# Side-chain replacements in a minibinder against an LPP20-like protein

The target is a lipoprotein LPP20-like domain-containing protein from Myxococcia, and the sequence used here may represent one domain of it. The site is centered on a helix and the loop leading into it, where charged side chains surround a small nonpolar patch.

Target sequence: MIRMFLKASALLSLGFLVACGGAAPAETTFPGAPGWYDNPIAGCGVGSAKHRGNRNLTKEAATSRARRDLAAQLKAKVQGMVKDYAAMGEAEGKEFSEELVTSVGRQIVDQTLVGTRVANSKLVGSEMYVNVCLDPATFADAFDKMNELDGKAREALKKRSQAEFADLDAQLAKIKGE

Starting minibinder, 63 residues: GLSLREQIFAILAKYYPGDKDLYDYIRKYVEVSDERAEKFLRYLLNGDGDDDDDLNFDFNYNQ

Predicted structure:
Amino acid sequence: MIRMFLKASALLSLGFLVACGGAAPAETTFPGAPGWYDNPIAGCGVGSAKHRGNRNLTKEAATSRARRDLAAQLKAKVQGMVKDYAAMGEAEGKEFSEELVTSVGRQIVDQTLVGTRVANSKLVGSEMYVNVCLDPATFADAFDKMNELDGKAREALKKRSQAEFADLDAQLAKIKGE
Amino acid sequence: GLSLREQIFAILAKYYPGDKDLYDYIRKYVEVSDERAEKFLRYLLNGDGDDDDDLNFDFNYNQ
């Protein structure tokens, strides 16, 4: 009994292989969300759903939530891009109305979501985790269709958009398998 | 009998009652054509069993 010298701590000595025990409970891994769920890649939305007896539908429920998350991120991004363009004075003496910014944001999001795909999914216990990522080319091409913007604005915003998610595929490759 | 879409939404309501976002998402796909509705219904019916072979595929909404 290595710990017999400390009888006041004797019951603590049941953990005297506690020097080893600091690692042993860690052998029990608890399922947790993937890193790409907790720290989403820009251009990807994340979602989860509990399995309730239809595995394909569980995936679709998680996917719909991921698409909603992506839509919110993308709406904020596009509205910022349009406001930044307007602030630079490129709107030829006209300020973009809040209604125009909101309308363009919604339309770009709607067009971009058509091209989204599930990039990753992972079932951990009974919880399905999913990320859904936009296609950068689809995002950029959506600006060509914004008839509410003049041609100069469409071209400038499309050019800006082509850089916005240029690294998306590389970021997705780095998390593959996680 | 129920139409293709009635069958789809009955399954959705069975597992996720009141999930408007899910319903709106699926509706946009299945309302385009009967071919899409039939593909999606078959996909859902394959998920209702204990068959594990289908866990690793994604439904293709671009078809």

All structures and outcomes described here are computed, and none has been measured experimentally.

In the starting model, binder Leu12, Tyr15, Tyr16 and Leu44 gather around target Leu57, while binder Leu22 rests on target Ala61. Binder Phe40, Tyr43 and Tyr61 meet target Glu60, and binder Asp19 and Asp21 pair with target Arg65 and Arg68, respectively. Each trial makes replacements in the baseline, meaning the best binder design so far.

## 1. p.Tyr15Val

Tyr15, in the binder's first helix, lies against target Arg52, Gly53, Asn54 and Leu57, and its backbone hydrogen-bonds to Arg52. The valine variant is a poorer predicted binder and is set aside. It has no reliable modelled pose, possibly because a short, branched side chain cannot cover the loop as a ring does.

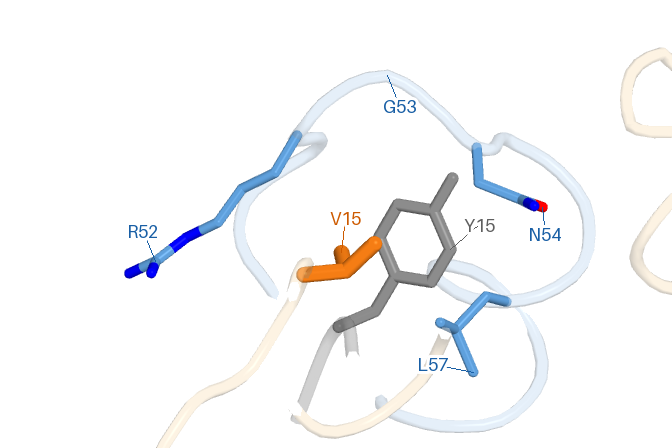
Binder p.Tyr15Val, with the old side chain in gray, the new one in orange, and target Arg52, Gly53, Asn54 and Leu57 in blue. Only one of the repeated predictions is pictured each time, with dashes for its possible hydrogen bonds; the text goes by what most predictions agree on, which may be fewer bonds.

## 2. p.Asp21Leu

Asp21, in the binder's second helix, rests against target Arg68 and forms a salt bridge with it. The calculation favors leucine, which enters the baseline. Leu21 keeps the packing without the charge pair, and a hydrogen bond from the binder's Phe57 backbone to target Lys59 disappears. Covering the nonpolar stem of arginine may be worth more here than a salt bridge that competes with water.

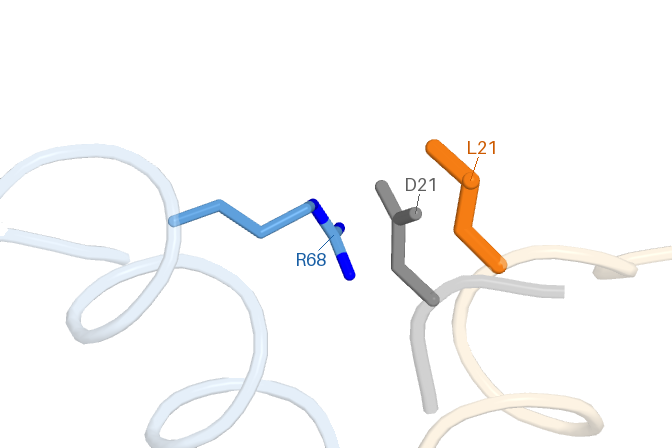
Binder p.Asp21Leu beside target Arg68.

## 3. p.Gly47Glu + p.Tyr61Phe

Gly47, in the binder's third helix, forms backbone-to-backbone hydrogen bonds with target Arg55 and Asn56; binder loop residue Tyr61 has no persistent contact in this baseline. Predicted binding is essentially unchanged, and neither replacement is kept. Glu47 only grazes target Gly53 and Asn54, while Phe61 reaches target Leu113. A loss at one position may offset a gain at the other.

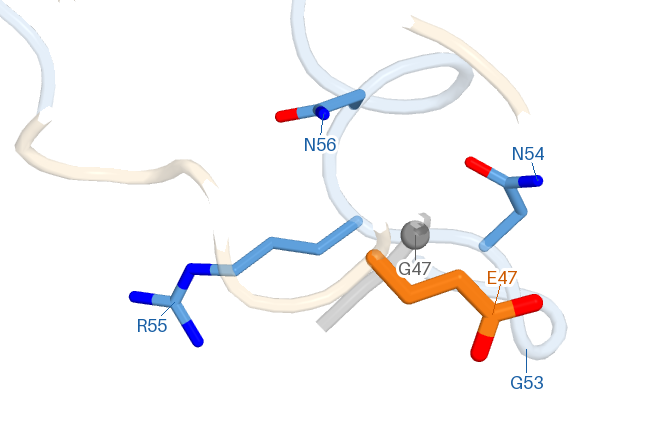
Binder p.Gly47Glu with target Gly53, Asn54, Arg55 and Asn56.

## 4. p.Tyr16Met + p.Leu21Tyr

Binder loop residue Tyr16 hydrogen-bonds to the target's Lys50 backbone and Thr58, and contacts its Arg52, Leu57 and Ala61. Binder Leu21 lies on target Arg68. The pair is strongly disfavored by the calculation and is dropped. No dependable pose emerges. Methionine cannot reproduce the hydroxyl's hydrogen bonds, and tyrosine may be too bulky at position 21, but their effects cannot be separated.

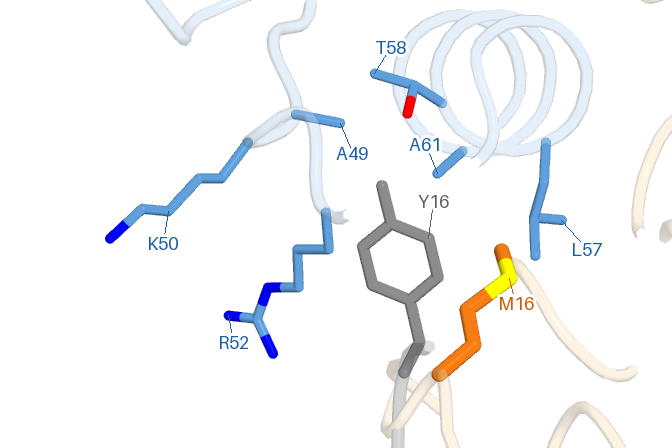
Binder p.Tyr16Met, laid onto the baseline pose, with target Ala49, Lys50, Arg52, Leu57, Thr58 and Ala61.

## 5. p.Leu21Arg

Binder Leu21, which contacts target Arg68, is now replaced alone. The result is a much poorer predicted binder, so leucine stays. The variant cannot be placed with confidence, plausibly because its new positive charge is repelled by target Arg65 and Arg68.

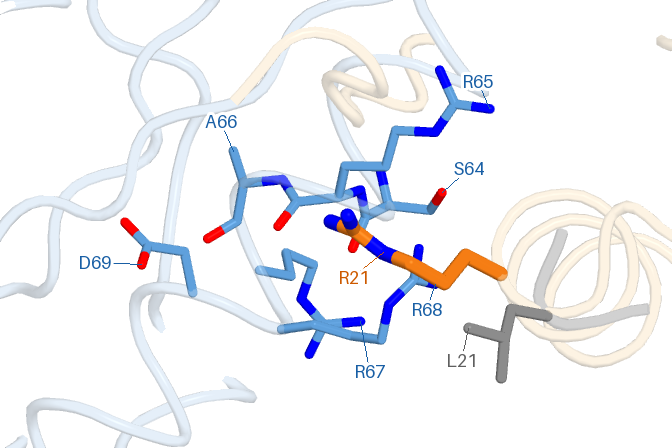
Binder p.Leu21Arg, laid onto the baseline pose, with target Ser64 through Asp69.

## 6. p.Asp48Lys

Asp48, in the loop after the binder's third helix, only brushes target Gly53 and Arg55. Lysine is favored by the calculation and is carried forward with Leu21. It makes no lasting target contact, although binder Tyr25 gains packing against target Thr63. The local contacts do not explain the improvement, which may be indirect.

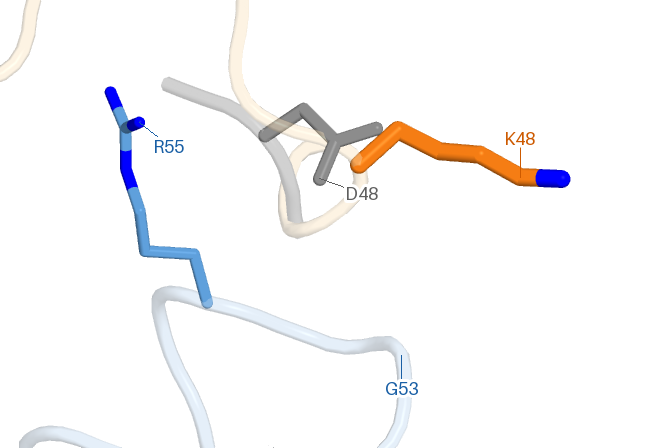
Binder p.Asp48Lys near target Gly53 and Arg55.

## 7. p.Phe57Tyr

Phe57, in the binder's long terminal loop, makes marginal contact with target Lys59. Adding a hydroxyl gives a far poorer predicted binder, and the baseline stands. Tyr57 is equally peripheral, but binder Tyr16 loses packing against target Thr58, and binder Leu21 loses the contacts it has in this baseline with target Ser64 and Arg65. These distant losses suggest a shift in how the binder sits.

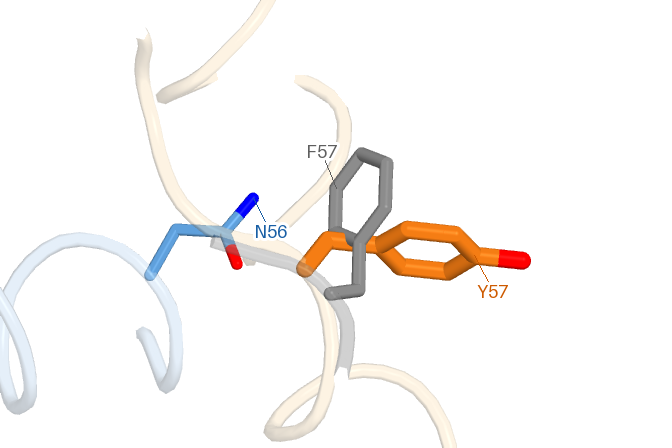
Binder p.Phe57Tyr near target Asn56.

## 8. p.Asp52Glu

Binder loop residue Asp52 lightly touches target Arg55. The calculation disfavors the longer acid, which is not retained. Glu52 finds no steady partner, and two other interactions vanish: binder Tyr25 with target Thr63, and the salt bridge from binder Asp58 to target Lys59. Since charge is conserved, an altered loop shape is a possible cause.

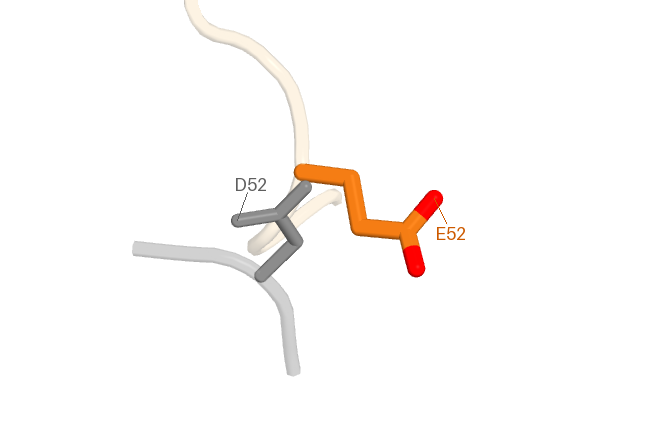
Binder p.Asp52Glu, with the old binder laid onto the new pose and no target residue near enough to draw.

## 9. p.Leu21Arg + p.Leu44Val

Binder Leu21 lies across target Ser64, Arg65 and Arg68. Leu44, in the binder's third helix, touches target Leu57 and hydrogen-bonds through its backbone to target Asn54. The combination is heavily disfavored by the calculation and is discarded. Its pose is uncertain. Arg21 was already damaging alone in trial 5, so little can be concluded about valine.

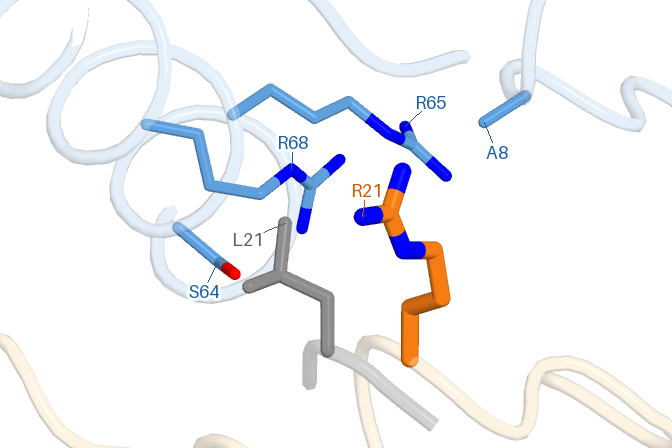
Binder p.Leu21Arg with target Ser64, Arg65 and Arg68.

## 10. p.Tyr15Phe + p.Tyr61Gln

Binder Tyr15 covers target Arg52, Gly53, Asn54 and Leu57, while binder Tyr61 here both contacts and hydrogen-bonds to target Glu60. This variant is a poorer predicted binder, and both tyrosines remain. Phe15 preserves the ring's packing, whereas Gln61 disengages. Binder Tyr25 gains a hydrogen bond to target Glu60 but leaves target Thr63, and binder Asp58 loses its salt bridge. The contacts point toward position 61, although neither replacement is isolated.

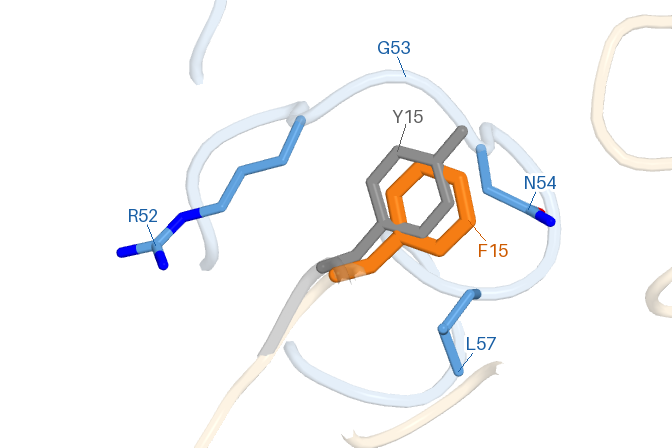
Binder p.Tyr15Phe against target Arg52, Gly53, Asn54 and Leu57.

## 11. p.Leu55Trp

Binder loop residue Leu55 touches target Met128, and its backbone hydrogen-bonds to target Lys59. The calculation rates tryptophan about the same, leaving the baseline unchanged. Trp55 keeps both interactions and spreads over target His51, Arg55, Thr58 and Leu123. The wider footprint brings no predicted benefit, perhaps because holding a flexible loop in place carries its own cost.

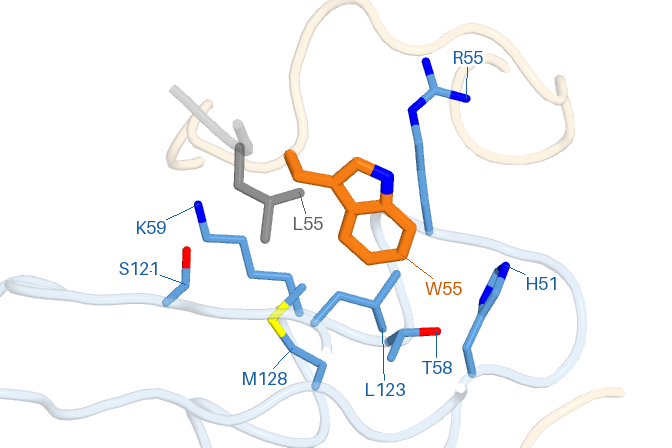
Binder p.Leu55Trp among target His51, Arg55, Thr58, Lys59, Ser121, Leu123 and Met128.

## 12. p.Leu21Asp + p.Arg36Lys

Binder Leu21 spans target Ser64, Arg65 and Arg68, whereas Arg36, in the binder's third helix, has no regular target partner. Together the replacements yield a poorer predicted binder and are not adopted. Asp21 restores the salt bridge but contacts only Arg68, and Lys36 stays unengaged. Binder Leu22 loses target Leu57 and Glu60, and binder Asp58 loses its salt bridge, although binder Tyr61 gains target Arg67. The result agrees with the preference for leucine in trial 2, without excluding an effect of Lys36.

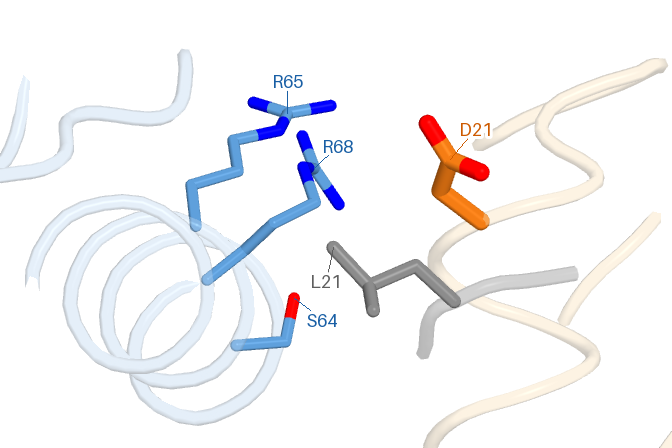
Binder p.Leu21Asp beside target Ser64, Arg65 and Arg68.

## 13. p.Ile26Val + p.Phe57Tyr

Ile26, in the binder's second helix, just reaches target Glu60, and binder Phe57 skims target Lys59. The double variant is a better predicted binder, and both replacements join the baseline. Val26 has no consistent target contact, and Tyr57 only grazes target Asn56, so the contacts leave the gain unexplained. Tyr57 alone was strongly disfavored on the same baseline in trial 7. Valine therefore makes the difference when Tyr57 is present, but whether it would help alone is unknown.

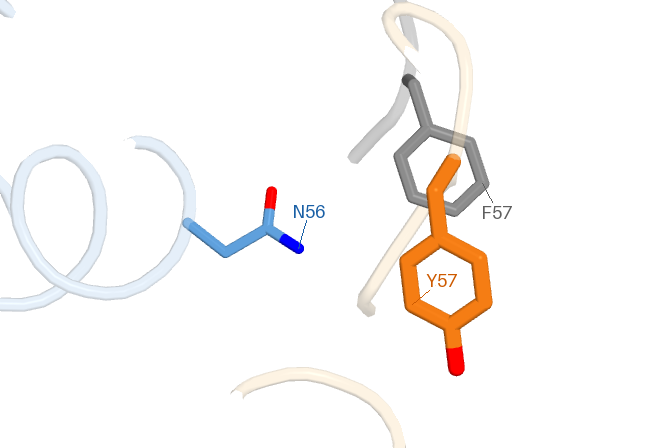
Binder p.Phe57Tyr with target Asn56.

## 14. p.Leu21Ser

In the new baseline, binder Leu21 still covers target Ser64, Arg65 and Arg68. Serine is sharply disfavored by the calculation and is rejected. It scarcely reaches those residues. The likely difficulty is that serine supplies neither the nonpolar surface of leucine nor the charge pairing with which aspartate partly compensates.

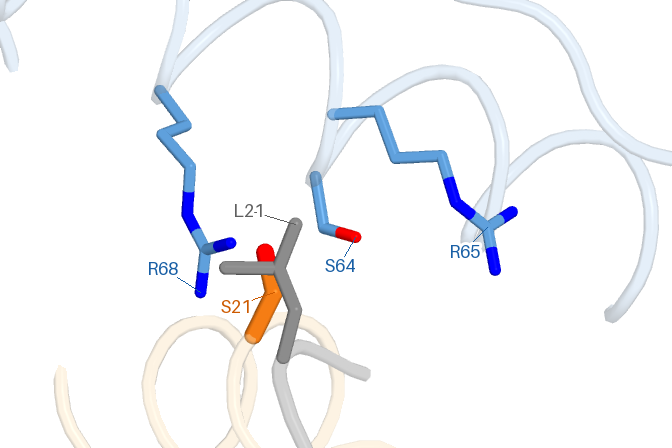
Binder p.Leu21Ser facing target Ser64, Arg65 and Arg68.

## 15. p.Tyr25His

Tyr25, in the binder's second helix, hydrogen-bonds to target Glu60 and lies along target Glu60, Thr63, Ser64 and Arg67. Histidine makes a poorer predicted binder, so tyrosine is retained. His25 keeps the hydrogen bond but packs only against Ser64. New backbone hydrogen bonds from binder Leu55 and Tyr57 to target Ser121 and Lys59, respectively, apparently do not make up for the smaller ring's reduced coverage.

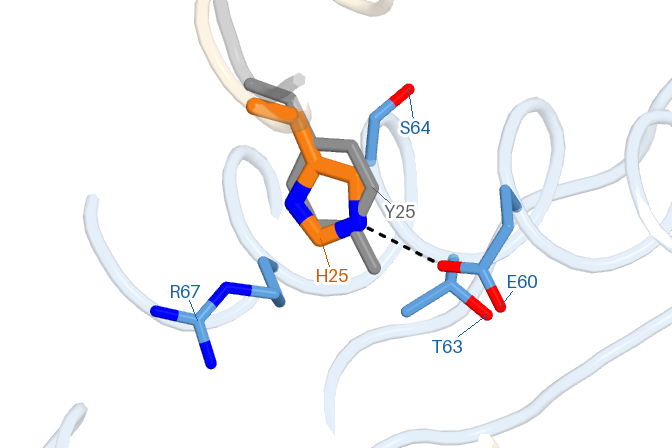
Binder p.Tyr25His with target Glu60, Thr63, Ser64 and Arg67.

## 16. p.Leu44Arg + p.Asn62Val

Binder Leu44 contacts target Leu57 and bonds through its backbone to target Asn54. Asn62, in the binder's tail, rests on target Val114 and hydrogen-bonds to the target backbone at Val114 and Thr116. The calculation strongly disfavors the pair, and neither is kept. No trustworthy pose results. Arginine may bring charge into a nonpolar cluster, and valine cannot form side-chain hydrogen bonds; either or both could be responsible.

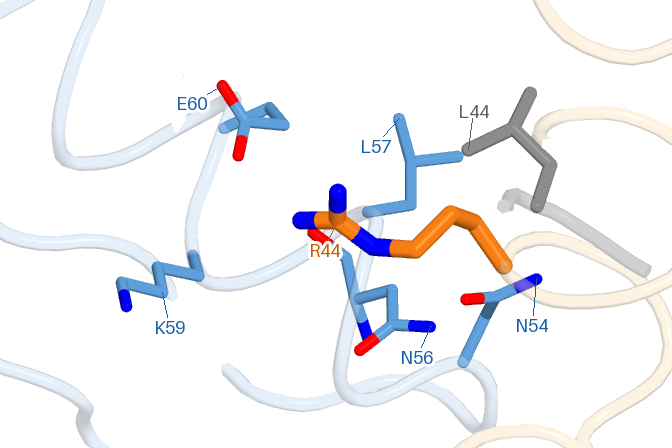
Binder p.Leu44Arg, laid onto the baseline pose, with target Asn54, Asn56, Leu57, Lys59 and Glu60.

## 17. p.Leu22Trp

Leu22, in the binder's second helix, nestles against target Leu57, Glu60 and Ala61. With tryptophan the design is a much poorer predicted binder, and the baseline holds. The complex has no well-defined arrangement, probably because this central position leaves too little room for an indole ring.

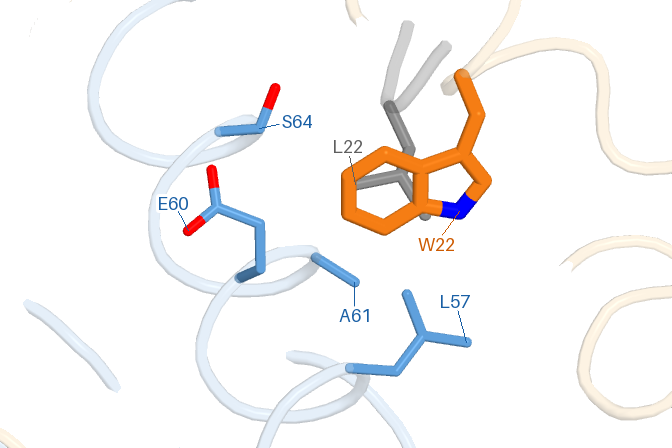
Binder p.Leu22Trp with target Leu57, Glu60, Ala61 and Ser64.

## The resulting design and the target's preferences

The best design comes from trial 13 and carries p.Asp21Leu + p.Ile26Val + p.Asp48Lys + p.Phe57Tyr. It is a far better predicted binder than the starting design, and its interface is modelled with confidence.

Final sequence: GLSLREQIFAILAKYYPGDKLLYDYVRKYVEVSDERAEKFLRYLLNGKGDDDDDLNYDFNYNQ

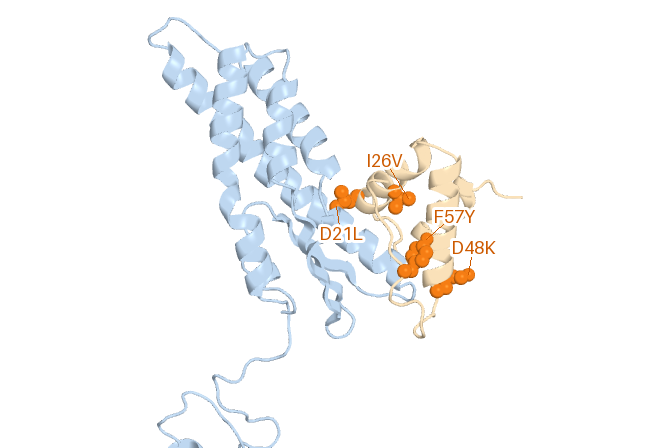
The final complex, with the target in pale blue, the binder in pale orange, and side chains that differ from the start as orange spheres.

The predictions favor a close-fitting nonpolar and aromatic cluster around target Leu57 and Ala61, built from binder Leu12, Tyr15, Tyr16, Leu22 and Leu44. Position 15 appears to need a ring, and position 22 prefers leucine to the bulk of tryptophan. Tyr16 adds hydrogen bonds and, like Leu44, seems worth preserving, although both are replaced only in combinations. Binder Phe40 and Tyr43 contact target Glu60 but, along with Leu12, remain untested.

Farther along the target helix, the calculation favors broad packing, with tyrosine at binder position 25 and leucine at position 21. Despite the neighboring target arginines, leucine is preferred to aspartate at 21, while serine and arginine are strongly disfavored.

At the binder's periphery, the predictions favor Lys48, Asp52 over glutamate, and Tyr57 when Val26 accompanies it, for reasons that direct contacts do not settle. Extra contact area at position 55 brings no computed advantage. Overall, the favored designs keep their packing along the target helix and avoid smaller side chains at binder positions 15, 21 and 25, crowding at 22, and positive charge at 21.